A binder at this site has to cover exposed hydrocarbon while accommodating the negative charges around it. The target, a transcription factor zinc-finger domain-containing protein from Eikenella, presents methionine, valine and leucine side chains on short strands and adjoining loops, bordered by aspartates and glutamates.

Target sequence: MNQAFKIRCPLPHCTGWVTQLDPEDGSLFMCDDCGQVWETKAELDAEIAAIIERFPYRAAVYRQTAEGFAAVPEAEEPADYETQVNQEPWA

The starting design is a 93-residue minibinder that meets this surface with its second and fourth helices.

Starting sequence: SPSNRELADRLAARMERLIELAGRGGHRRVLALADKYVELSRRKAEKLSEDELRDIIRRAERALRETPPYEAHKAVYDIILRMNEIIARKAAS

Predicted structure:
């Protein structure tokens, strides 16, 4: 079975997971919780960079690579990640 | 085949309606990408058997009847992900 794309959603207050609707084209990313979509990986990566700048603790669930951001394994996430995301200041 | 083309057109029409419903439900980025979603659905449909495609169309028709606008984006996603799953299973066999 091919590994499906899966990475933490970079939107404020969202603890969902982004998956890819068009893996053959490498496009169309969507969050399974909040429903936000990104047409390209570059657009998604820009949002990840932005959320890390705003809330640096978010960096713990992403790994920076030459091709952009990748997910850390779920077992390596901070145990309180979802709690911290849920407590973010509203903007 | 001609029957598969007609079925693919039928699926595309159902997907267009679900996308419009999602836009009414507040998911404007889904609506903004409507052409991309419809083209994707057609590409996936080309890889399905007639029976599989009829099943997908039945699911889309049910979603149009039962899904409130604020959840229609999830129906669009679920239909595409179901096609992805079917295609992946065929490739693995």
């Amino acid at each position: 079975m091919n590994q499906a794309f899966k990475i933490r959603c970079p939107l404020p207050h969202c603890t969902g997971w982004v998956t890819q609707l068009d893996p053959e084209d490498g496009s169309l990313f969507m969050c399974d919780d909040c429903g936000q979509v990104w047409e390209t990986k570059a657009e998604l990566d820009a949002e990840i960079a932005a959320i890390i700048e705003r809330f640096p603790y978010r960096a713990a669930v992403y790994r920076q690579t030459a091709e952009g951001f990748a997910a850390v394994p779920e077992a390596e996430e901070p145990a309180d990640y979802e709690t911290q995301v849920n407590q973010e200041p509203w903007a | 085949s001609p029957s598969n083309r007609e079925l693919a057109d039928r699926l595309a029409a159902r997907m267009e309606r679900l996308i419009e419903l999602a836009g009414r439900g507040g998911h404007r980025r889904v609506l903004a990408l409507a052409d991309k979603y419809v083209e994707l659905s057609r590409r996936k449909a080309e890889k399905l058997s007639e029976d599989e495609l009829r099943d997908i169309i039945r699911r889309a028709e049910r979603a149009l009847r039962e899904t409130p606008p604020y959840e229609a984006h999830k129906a669009v996603y679920d239909i595409i992900l179901r096609m992805n799953e079917i295609i992946a299973r065929k490739a693995a066999s």

Nothing here is measured at the bench: the structures and the outcomes are both computed predictions. Each variant is made from the current lead, meaning the best design so far, and is compared with it. All changes are in the binder.

## Variant 1: Tyr77→Met

Tyr77→Met is predicted to be a strongly affinity-enhancing change. On helix 4, the tyrosine lies against target Leu21, Met30 and Val37 and hydrogen-bonds to the Gly35 backbone. Methionine keeps target Leu21 and Met30, gives up the others and reaches Asp32. Elsewhere, binder His27 and His73 gain hydrogen bonds to the target backbone at Cys34 and Asp33, respectively, while binder Arg29 loses its salt bridge to target Glu43. A flexible chain in place of a rigid ring plausibly lets the surrounding binder settle closer. This variant becomes the current lead.

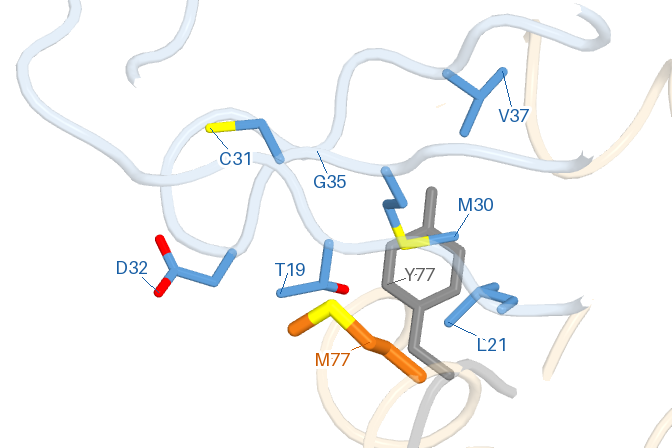
Tyr77→Met near target Leu21, Met30, Asp32 and Gly35, with the old side chain gray, the new one orange and target residues blue. Throughout, dashed lines are the polar contacts of just the one model drawn; the text follows the consensus of the predictions, so the two can differ.

## Variant 2: Leu40→Phe + Met77→Leu

Leu40→Phe + Met77→Leu is a large computed regression from the current lead. Phenylalanine on helix 2 retains target Leu21 and Asp22 and adds Leu28. Leucine at 77 touches the same residues as methionine, but binder Leu81 loses target Leu21. The contacts hardly explain so large a drop, and either change could be responsible. Neither is kept.

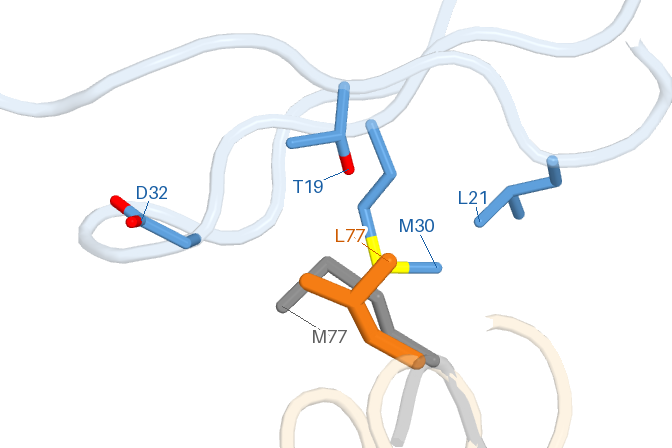
Met77→Leu beside target Thr19, Leu21, Met30 and Asp32.

## Variant 3: Tyr37→Leu + Lys47→Arg

When Tyr37→Leu + Lys47→Arg is introduced into the current lead, predicted binding improves. Both positions are on helix 2. The tyrosine rests on target Leu21 and Met30, whereas leucine only grazes Leu21; arginine preserves lysine's salt bridge to target Glu24. Binder His73 now meets target Met30, although binder His27 and Lys36 lose target Gly35 and Leu28, respectively. Removing the ring may relieve crowding, or arginine may pair better with the carboxylate. Both changes are carried forward.

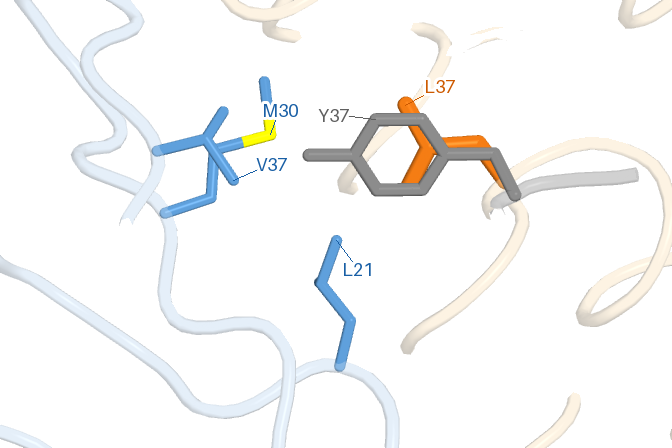
Tyr37→Leu with target Leu21, Met30 and Val37.

## Variant 4: Arg29→Ala + Met77→Phe

Arg29→Ala + Met77→Phe is modelled as a probable impairment. Arginine on helix 2 lies along target Gln36 and Val37 and hydrogen-bonds to the Val37 backbone; alanine scarcely reaches that strand. Phenylalanine keeps target Met30 but trades Thr19, Cys31 and Asp32 for Leu21 and Gly35. The missing hydrogen bond and the return of a ring at 77 are both plausible costs, and the current lead stands.

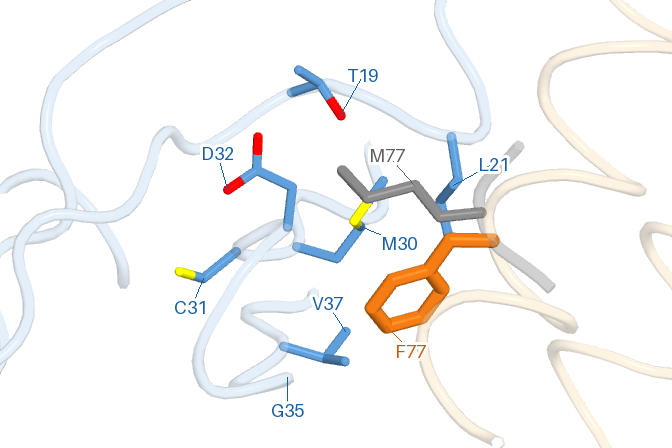
Met77→Phe among target Thr19, Leu21, Met30, Asp32 and Gly35.

## Variant 5: Ile80→Leu + Leu81→Phe

The Ile80→Leu + Leu81→Phe variant is predicted to reduce affinity. Both original residues, on helix 4, contact target Leu21. Leucine at 80 still does, but phenylalanine at 81 finds no lasting partner. A larger hydrophobic group does not necessarily bury more surface, and this ring may fit poorly, though its effect is not isolated. The pair is dropped.

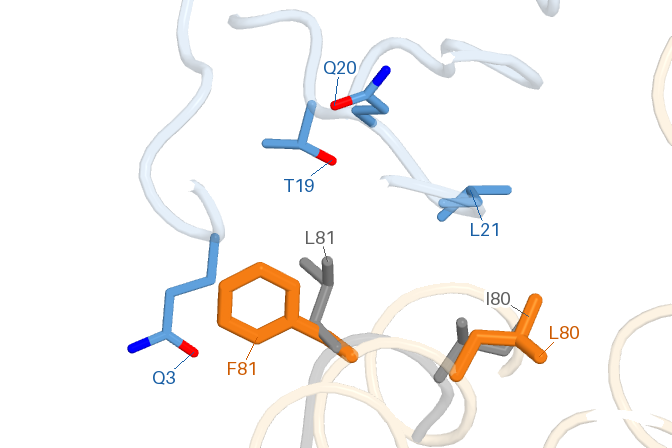
Ile80→Leu + Leu81→Phe near target Thr19, Gln20 and Leu21.

## Variant 6: Leu33→Lys + Lys74→Glu

For Leu33→Lys + Lys74→Glu, the prediction is a severe regression. In the current lead, binder Leu33 on helix 2 covers target Val37 and Glu39, and binder Lys74 on helix 4 sits against target Asp32. The variant cannot be placed reliably on the target, so its contacts are unknown. Chemistry suggests two liabilities: a charge against a nonpolar valine, and a carboxylate facing another carboxylate. Neither change is retained.

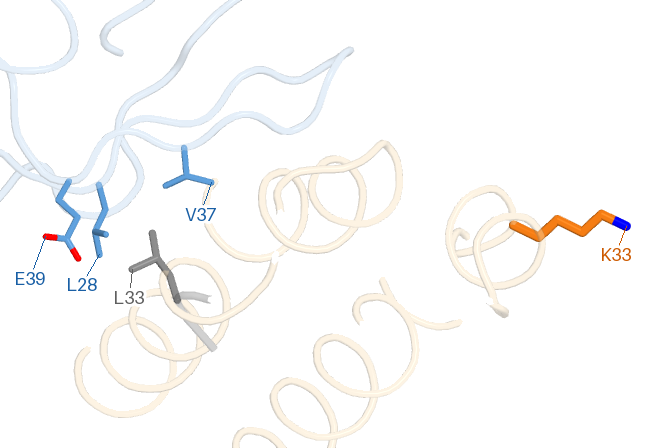
Leu33→Lys, overlaid on the earlier design's pose, with target Leu28, Val37 and Glu39.

## Variant 7: Arg47→Val + Glu85→Pro

With Arg47→Val + Glu85→Pro, modelled binding declines. Valine cannot form the salt bridge to target Glu24, and proline loses glutamate's contact with target Met1. Among other losses, binder Asn84 no longer hydrogen-bonds to the backbone of target Leu21. Proline lacks the amide hydrogen a helix relies on, so it may distort helix 4 next to that asparagine. Both changes are set aside.

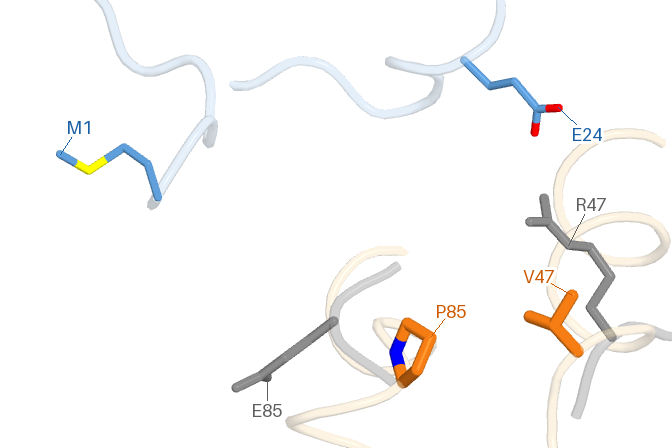
Arg47→Val + Glu85→Pro with target Glu24 and Met1.

## Variant 8: Met77→Trp + Ala88→Gln

Met77→Trp + Ala88→Gln is expected to impair binding. Tryptophan touches target Leu21 and Met30 but gives up methionine's contacts with Thr19, Cys31 and Asp32. Binder Arg29, His73 and Lys74 also lose packing contacts. Position 88, farther along helix 4, has no stable target contact before or after, so the bulky indole is the likelier cause. The current lead is unchanged.

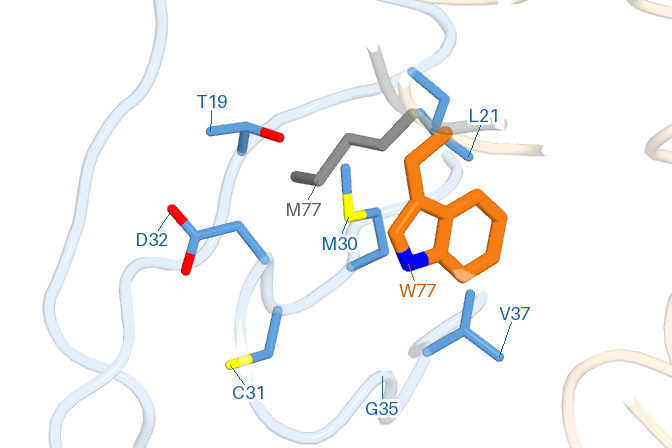
Met77→Trp among target Thr19, Leu21, Met30, Cys31 and Asp32.

## Variant 9: Val30→Tyr

Val30→Tyr is computed to be an affinity-reducing change. The valine, on helix 2, touches target Met30, and tyrosine extends this to Gly35 and Val37. However, binder His73 loses target Met30 and binder Lys74 loses target Asp32. The ring appears to gain its contacts at the expense of helix 4, and valine stays.

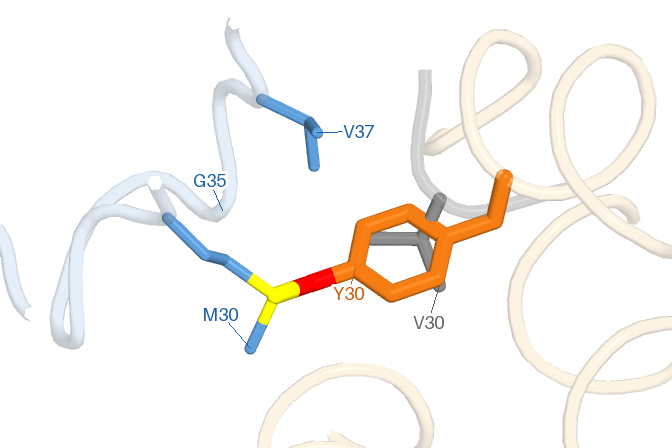
Val30→Tyr beside target Met30, Gly35 and Val37.

## Variant 10: Glu85→Phe

Glu85→Phe gives essentially no predicted change from the current lead. Glutamate touches target Met1, while phenylalanine makes no persistent contact. This suggests that the Met1 contact matters little, and that the decline in variant 7 has another source. The change is not adopted.

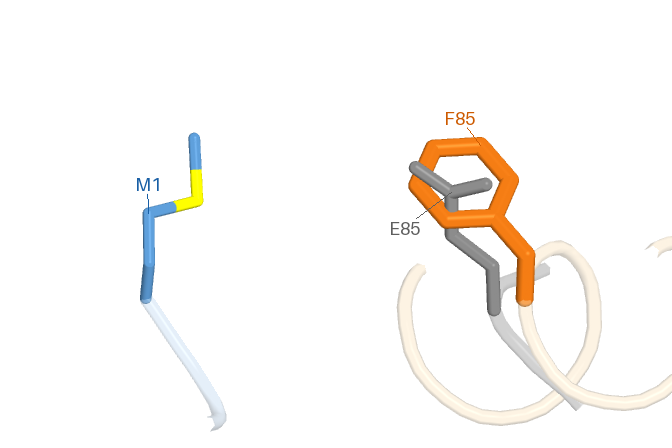
Glu85→Phe with target Met1.

## Variant 11: Lys36→Asn

When Lys36→Asn is introduced, predicted binding weakens. Lysine on helix 2 lies against target Glu39, and asparagine forms a hydrogen bond to that residue. A new hydrogen bond need not be a net gain: the short, neutral amide probably fails to replace a long, positive side chain near an acidic surface. Lysine is kept.

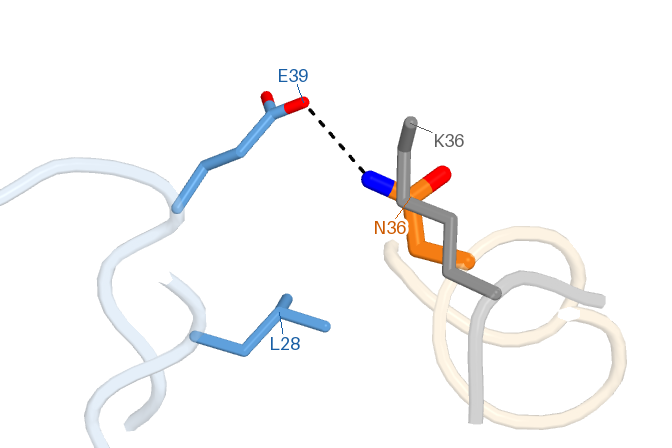
Lys36→Asn near target Leu28 and Glu39.

## Variant 12: Leu37→Ile

Leu37→Ile is a probable wash in the modelled complex. Leucine's marginal contact with target Leu21 disappears with isoleucine, and binder Leu81 loses the same partner. Position 37 seems to contribute little direct packing with either isomer. The current lead retains leucine.

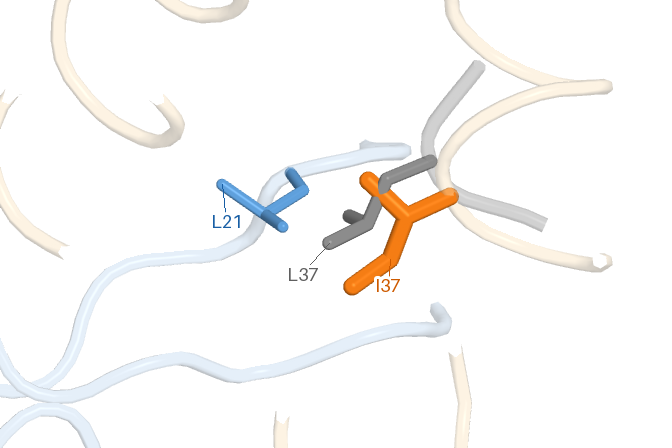
Leu37→Ile with target Leu21.

## Variant 13: Arg47→Gln

Arg47→Gln is predicted to be affinity-neutral. The salt bridge to target Glu24 becomes a hydrogen bond, and binder Lys74 loses target Asp32. A long polar side chain may be enough at 47, a reading consistent with variant 7, where valine offers neither reach nor a donor. Arginine remains.

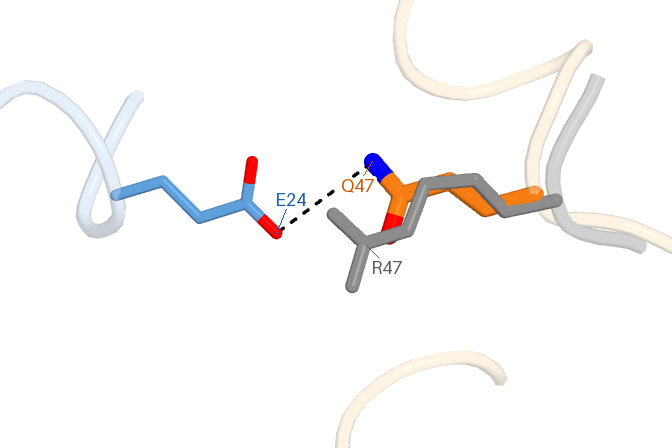
Arg47→Gln with target Glu24.

## Variant 14: His27→Asn

His27→Asn is computed to be about level with the current lead. Histidine, in a binder loop, hydrogen-bonds to the backbone of target Cys34, whereas asparagine only brushes Cys34 and Gly35. The bond appears dispensable, perhaps because water can take its place. The change is not carried forward.

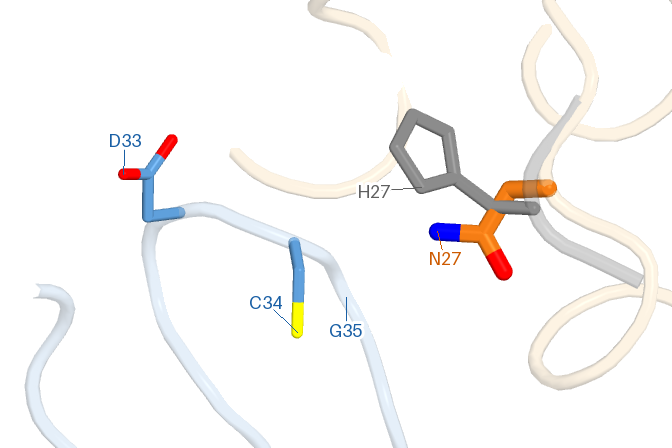
His27→Asn near target Asp33, Cys34 and Gly35.

## Variant 15: Ile80→Met

With Ile80→Met, predicted binding holds steady. Methionine makes only glancing contact with target Leu21, against which isoleucine packs. Binder Lys44 gains a hydrogen bond to that residue's backbone, while binder Lys74 loses target Asp32. The gains and losses may cancel, and isoleucine stays.

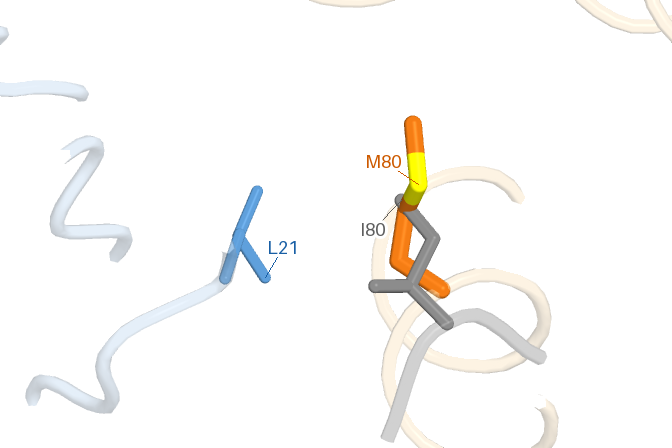
Ile80→Met beside target Leu21.

## Variant 16: Val30→Leu + Leu33→His

Val30→Leu + Leu33→His is modelled as a probable improvement. Leucine at 30 maintains the contact with target Met30. Histidine at 33 still covers target Val37 and Glu39 and adds a hydrogen bond to Glu39. Binder Lys36 and Leu40 both gain target Leu28, although binder His27 loses its backbone hydrogen bond and Arg29 and His73 lose some packing. An imidazole can both pack and donate a hydrogen bond, which may suit this boundary between nonpolar and acidic surface, but the two changes are not separated. Both are kept.

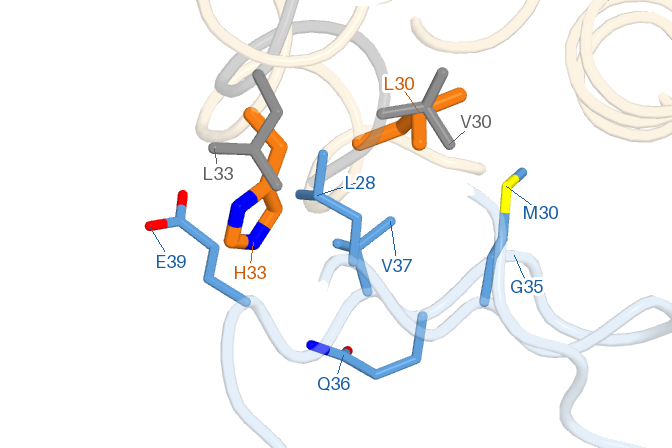
Val30→Leu + Leu33→His with target Leu28, Met30, Val37 and Glu39.

## What the target asks of a binder

The best design overall is variant 16, which carries Val30→Leu + Leu33→His + Tyr37→Leu + Lys47→Arg + Tyr77→Met. It is predicted to bind far better than the starting design, and its interface is modelled with confidence.

Final sequence: SPSNRELADRLAARMERLIELAGRGGHRRLLAHADKLVELSRRKAERLSEDELRDIIRRAERALRETPPYEAHKAVMDIILRMNEIIARKAAS

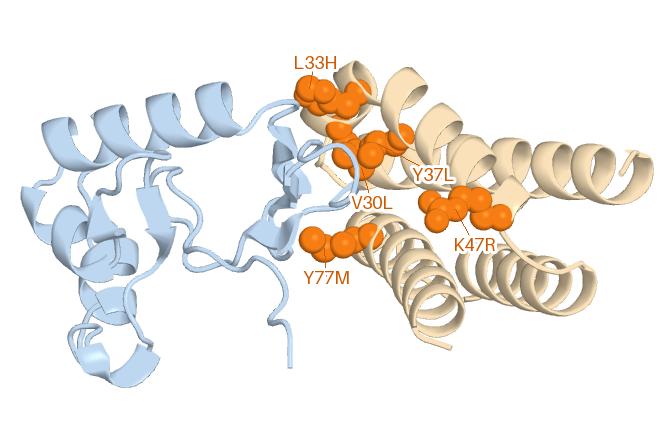
The final complex, with the target pale blue, the binder pale orange and side chains that differ from the start as orange spheres.

The predictions favor a largely aliphatic core over target Leu21 and Met30. The clearest preference is methionine at binder position 77, which spans both and reaches target Thr19, Cys31 and Asp32. It outperforms tyrosine directly, and variants with leucine, phenylalanine or tryptophan there also fare worse, though each has a second change. Binder Leu40, Ile80 and Leu81 surround target Leu21, binder Leu30 rests on target Met30, and position 37 accepts leucine or isoleucine.

Around this core, the predictions favor positive or hydrogen-bonding side chains: binder His33 and Lys36 at target Glu39, binder Arg43 and Lys44 at target Asp22, and arginine or glutamine at binder position 47 for target Glu24. Binder Arg29 hydrogen-bonds to target Gln36, while binder His73 and Asn84 engage the target backbone at Asp33 and Leu21. Binder positions 27, 80 and 85 tolerate some variation.

The predictions argue against tyrosine at binder position 30 and asparagine at 36. Less certainly, because the evidence comes from paired changes, they disfavor large aromatic rings at 37, 40 and 81, short nonpolar residues at 29 and 47, proline within helix 4, and the combination of lysine at 33 with glutamate at 74.